Designing a nanobody against a MepB domain protein

An arginine sits on a loop of the target, just after a lysine and just before a strand, in a patch that mixes positive charges with aromatic rings. The target is a MepB domain containing protein from Actinomycetes, and the binder is a 122-residue nanobody. Every structure and outcome here reflects a computer prediction of the interface, with nothing measured at the bench.

Target sequence: MTAHHETPAQPWDDPATGPVPEGLAAAKSLVFDPCGFDCPLPVAEEESADYEAYALCVNGRSVRFRAARTTPTKVGQFVTVWQRSEEGPIRPFDTGDGVDLFVIDSRDGADHGQFVFPWSVLRARDVVSRDGVGGKRGFRVYPPWAVPTSRQAERTRAWQLEHFLALPGDGSVDLDRARALYHA

Starting nanobody: EVQLLESGGGEVQPGGSLRLSCAASGFTFSDADMSWYRQAPGKQREWVSTIYDGDFTEYAESVKGRFTISRDNAKNTLYLQMSSLRAEDTAVYYCAKEGDGDSGSPNLIDSWGQGTLVTVKP

Numbering is sequential along each chain rather than by an antibody scheme, and that target arginine is Arg137. Each design is built on, and compared with, the best so far, called the incumbent.

The first design makes D53L in CDR2, the second binding loop, where Asp53 rests against target Lys74 and forms a salt bridge with target Arg140. Introduced into this binder, D53L is a predicted setback. The variant cannot be placed reliably, perhaps because leucine offers these basic neighbors no opposite charge.

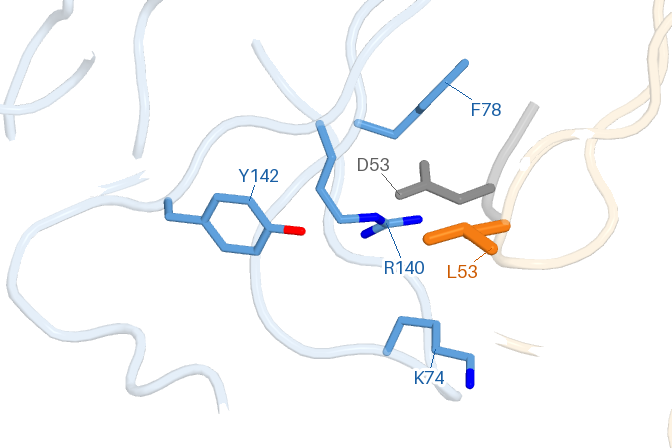
D53L is shown with the old side chain in gray, the new one in orange, and target Lys74, Phe78, Arg140 and Tyr142 in blue. These views use one predicted model apiece and draw its polar contacts as dashes; the text goes by what most predictions agree on, which may be fewer bonds.

Y52W enlarges the adjacent Tyr52, which lies against target Phe78 and Gly138. Checked in silico, it looks like a downgrade. No dependable binding arrangement emerges, and tryptophan may be too bulky for the space.

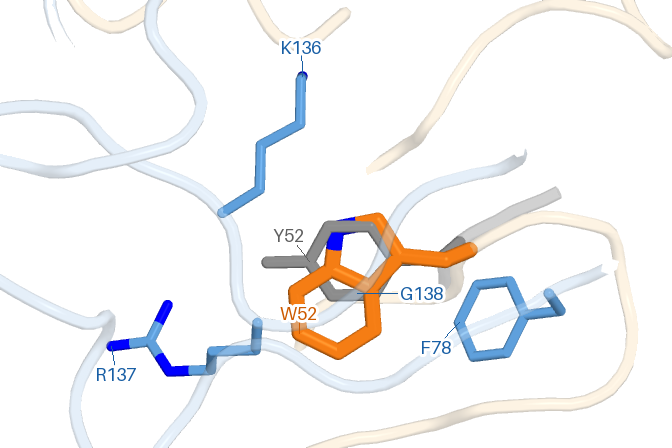
Y52W is laid onto the earlier pose, beside target Phe78, Lys136, Arg137 and Gly138.

D31N removes the charge of Asp31, a CDR1 residue that only grazes target Lys74 and Ser150. As modeled, it appears to impair binding, and the nanobody's position becomes uncertain. Such faint contacts explain little, though attraction to the lysine may matter.

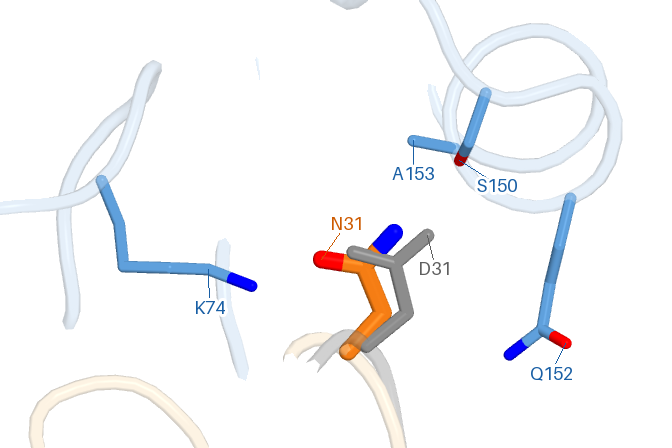
D31N is laid onto the earlier pose, near target Lys74, Ser150 and Gln152.

F56R/G101M changes Phe56 in CDR2, which leans on target Phe78, and Gly101 in CDR3, which skims target Ala124, Arg125 and Asp126. Put simply, the pair is predicted to make the binder stick less tightly. There is no trustworthy pose to inspect. Arginine may be unwelcome on this basic surface, but neither substitution can be blamed alone.

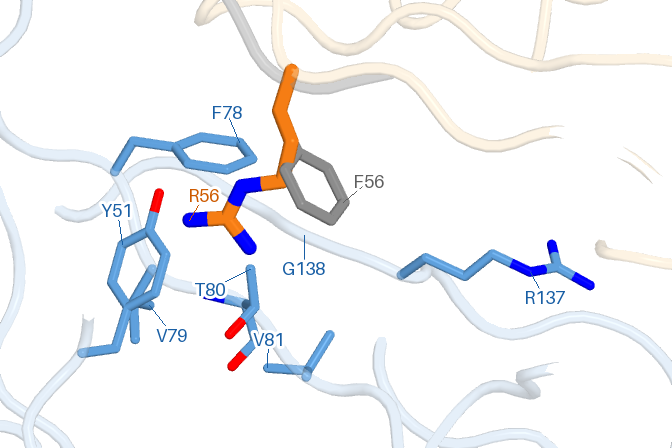
F56R is laid onto the earlier pose, among target residues including Tyr51, Phe78 and Arg137.

S30D puts an acid in CDR1, where Ser30 has a backbone hydrogen bond with target Lys74. On a quick computational pass, it seems to help binding. The same bond persists, so the gain may come from longer-range attraction to the lysine. This design replaces the start as the incumbent.

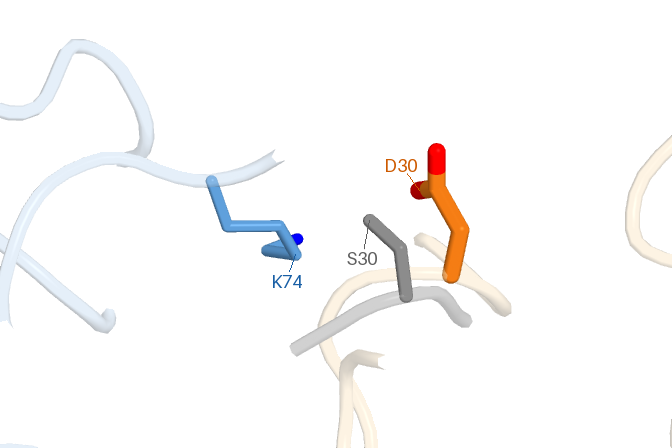
S30D is shown beside target Lys74.

D100Q alters Asp100 in CDR3, which touches target Gln152 and forms a salt bridge with target Arg155. In this binder, the substitution is a computed setback. The docking becomes unreliable, plausibly because a neutral amide cannot keep the charge pairing.

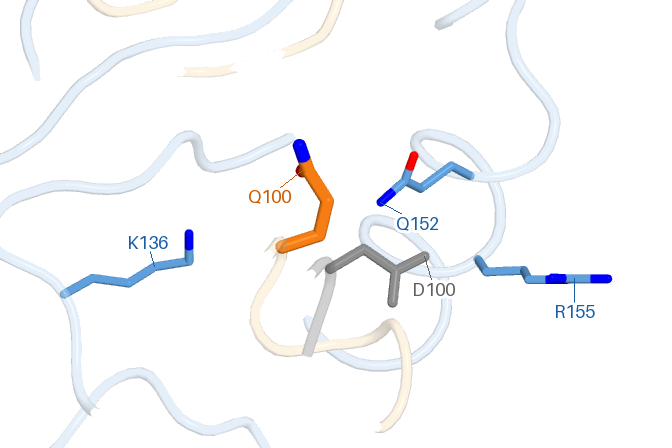
D100Q is shown with target Lys136, Gln152 and Arg155.

G101I gives a side chain to Gly101, which brushes target Ala124 and Arg125. In silico, it looks like a major upgrade. Ile101 nestles against target Val127, Lys136 and Phe139 and makes a backbone hydrogen bond with target Gln152, suggesting that it fills a largely nonpolar hollow. Elsewhere, binder Tyr37 gains a hydrogen bond and Glu98 a salt bridge, both to target Arg137, while binder Tyr52, Gly99 and Asp100 give up contacts. The incumbent now carries S30D/G101I.

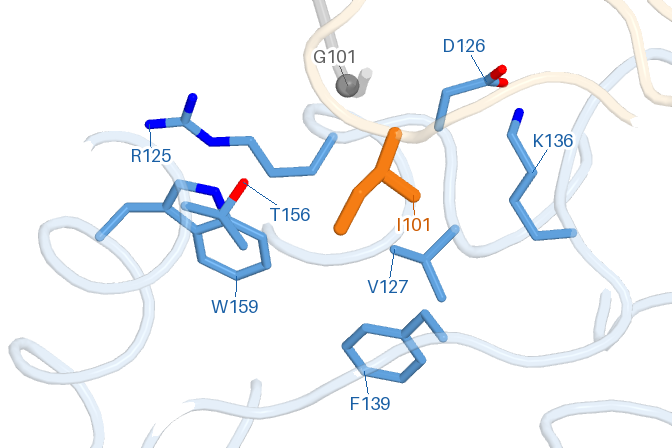
G101I is shown among target residues including Val127, Lys136, Phe139 and Trp159.

S35Y places a large ring at Ser35 in CDR1, which lightly touches target Arg137. The modeled change appears to impair binding severely. Tyr35 finds no lasting partner, the nanobody shifts, and binder Tyr37 and Glu98 lose their bonds to Arg137. The ring probably crowds the space around that arginine.

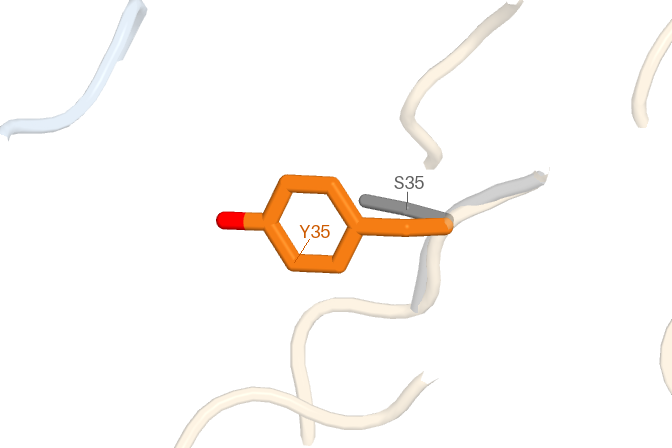
S35Y is shown with the old binder laid onto the new pose.

G99P/L108V changes CDR3 at Gly99, which grazes target Lys136, and Leu108, which presses against target Lys136 and Arg137. In short, the binder is expected to stick far less tightly. Pro99 makes a backbone hydrogen bond with Lys136 and Val108 meets target Val133, but binder Tyr37 and Glu98 release Arg137, and binder Asp102 loses its salt bridge to target Arg125. A stiffer backbone, a shorter side chain or both may reseat the loop.

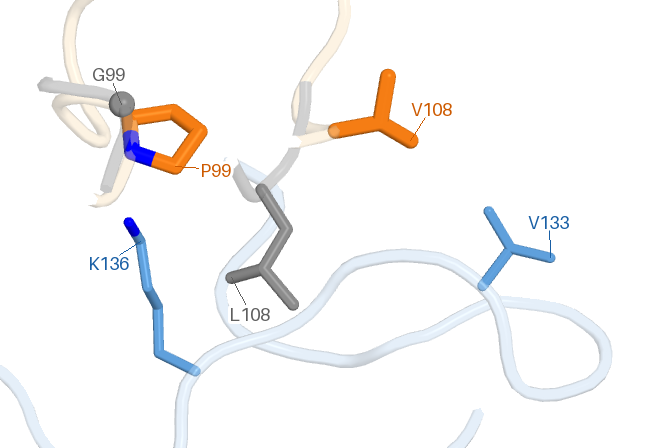
G99P/L108V is shown near target Val133 and Lys136, with the old binder laid onto the new pose.

D31Y replaces Asp31, which in this incumbent forms a salt bridge with target Lys74. A quick look at the prediction suggests that it hurts binding badly. Tyr31 still lies against the lysine, but in this setting a ring seems a poor exchange for a charge pair.

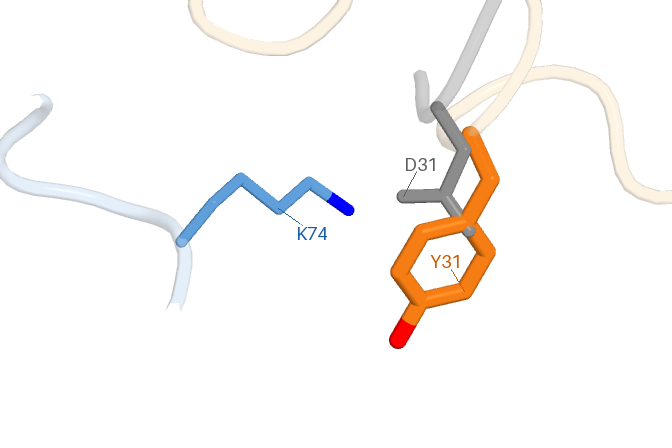
D31Y is shown beside target Lys74.

T50E/S105R changes Thr50 in CDR2, in slight contact with target Arg137, and Ser105 in CDR3, which skims target Asp126 and Lys136. Introduced together, they are predicted to be about neutral, so the incumbent stays. Glu50 forms a salt bridge with Arg137, while Arg105 only brushes Asp126. Binder Asp33 and Glu98 now pair with Lys136, but Glu98 and Tyr37 lose their bonds to Arg137, so gains and losses may cancel.

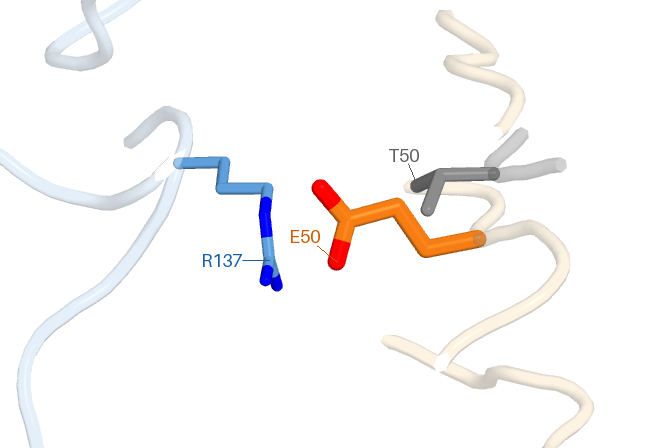
T50E is shown beside target Arg137.

D102R reverses the charge of Asp102 in CDR3, which has a salt bridge to target Arg125 and hydrogen bonds to target Thr156 and Trp159. Checked computationally, it looks like a steep downgrade. No convincing pose remains, likely because a long, positive side chain is repelled where the short acid fitted.

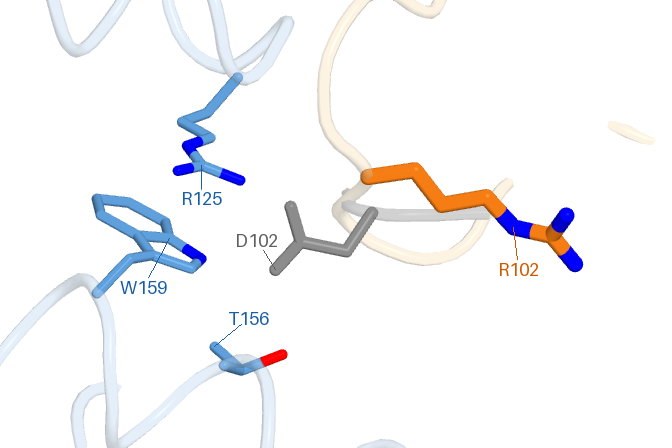
D102R is shown with target Arg125, Thr156 and Trp159.

T50V swaps a hydroxyl for a methyl at Thr50, on the fringe of target Arg137. In the model, binding appears essentially unaffected. The similarly sized valine makes equally faint contact, which may explain the indifference, and threonine is kept.

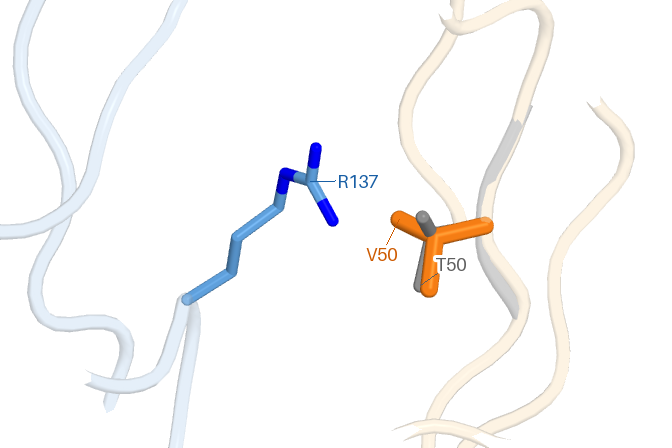
T50V is shown beside target Arg137.

Y52F/I101L trims the hydroxyl from Tyr52, which contacts target Phe78, Thr80 and Arg137, and reshapes Ile101, which sits against target Val127, Lys136 and Phe139. Put simply, the pair is predicted to make the binder stick more tightly, and it becomes the incumbent. Phe52 lies against target Phe78, Arg137 and Gly138, and binder Asp53 also reaches Phe78. Leu101 keeps the backbone bond to target Gln152 without isoleucine's close packing. A better fit around Phe78 is plausible, but the credit cannot be divided.

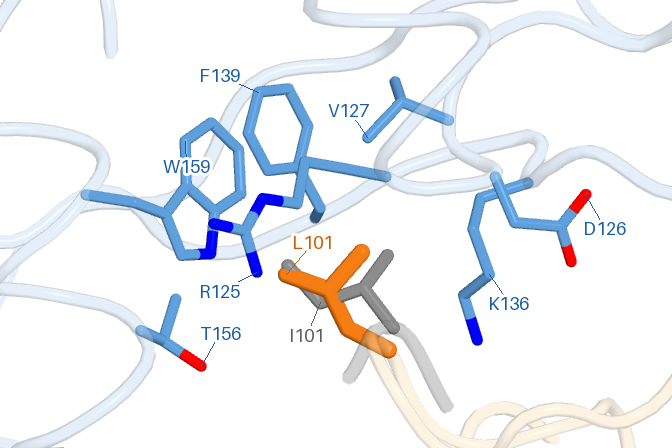
I101L is shown among target residues including Val127, Lys136, Phe139 and Trp159.

D31Y/D100E replaces Asp31, still salt-bridged to target Lys74, and lengthens Asp100, now only grazing target Lys136. On a quick computational pass, the pair seems binding-neutral, and it is not carried forward. Tyr31 rests on Lys74, Glu100 brushes target Lys136 and Gln152, and binder Leu101 gains contact with target Trp159. Since D31Y alone fared so poorly, Glu100 or the changed background may compensate, though the contacts do not settle how.

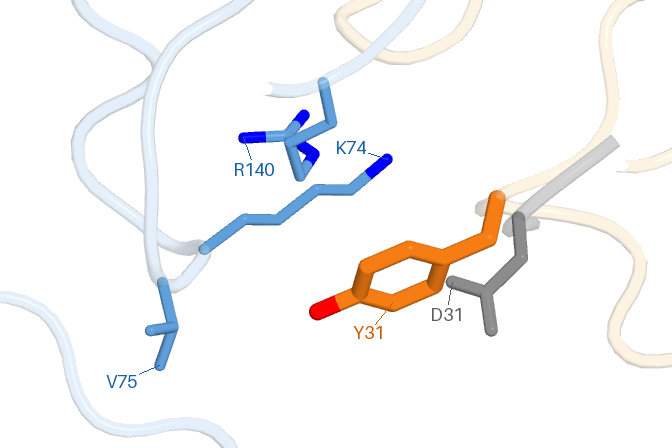
D31Y is shown with target Lys74, Val75 and Arg140.

The best design overall carries S30D/Y52F/G101L. Its interface is modeled with confidence, and its predicted binding is far better than that of the start.

Final sequence: EVQLLESGGGEVQPGGSLRLSCAASGFTFDDADMSWYRQAPGKQREWVSTIFDGDFTEYAESVKGRFTISRDNAKNTLYLQMSSLRAEDTAVYYCAKEGDLDSGSPNLIDSWGQGTLVTVKP

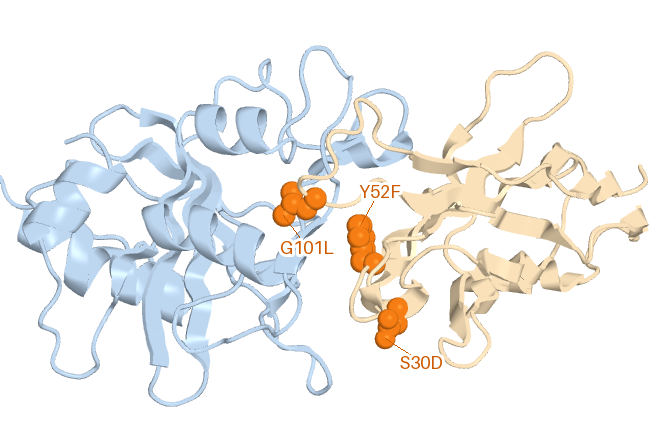
The final complex has the target in pale blue and the binder in pale orange, with side chains that differ from the start as orange spheres.

The predictions favor a binder that meets this target's positive charges with acids: Asp30, Asp31 and Asp53 around target Lys74 and Arg140, and Asp102 near target Arg125 and Trp159. They also favor nonpolar side chains in particular places, with phenylalanines at binder positions 52 and 56 against target Phe78, and leucine or isoleucine in place of glycine at 101. Target Arg137 is held by polar bonds from binder Ser35, Tyr37, Thr50 and Glu98 and flanked by Trp47, Phe52 and Leu108, although position 50 tolerates other side chains.

The changes to avoid in the binder, by these predictions, are oversized rings at 35 and 52, arginine at 102, and the pairs F56R/G101M and G99P/L108V. Removing the acid at 53 or 100 is also disfavored, as is removing it at 31, where the cost appears to depend on the rest of the design.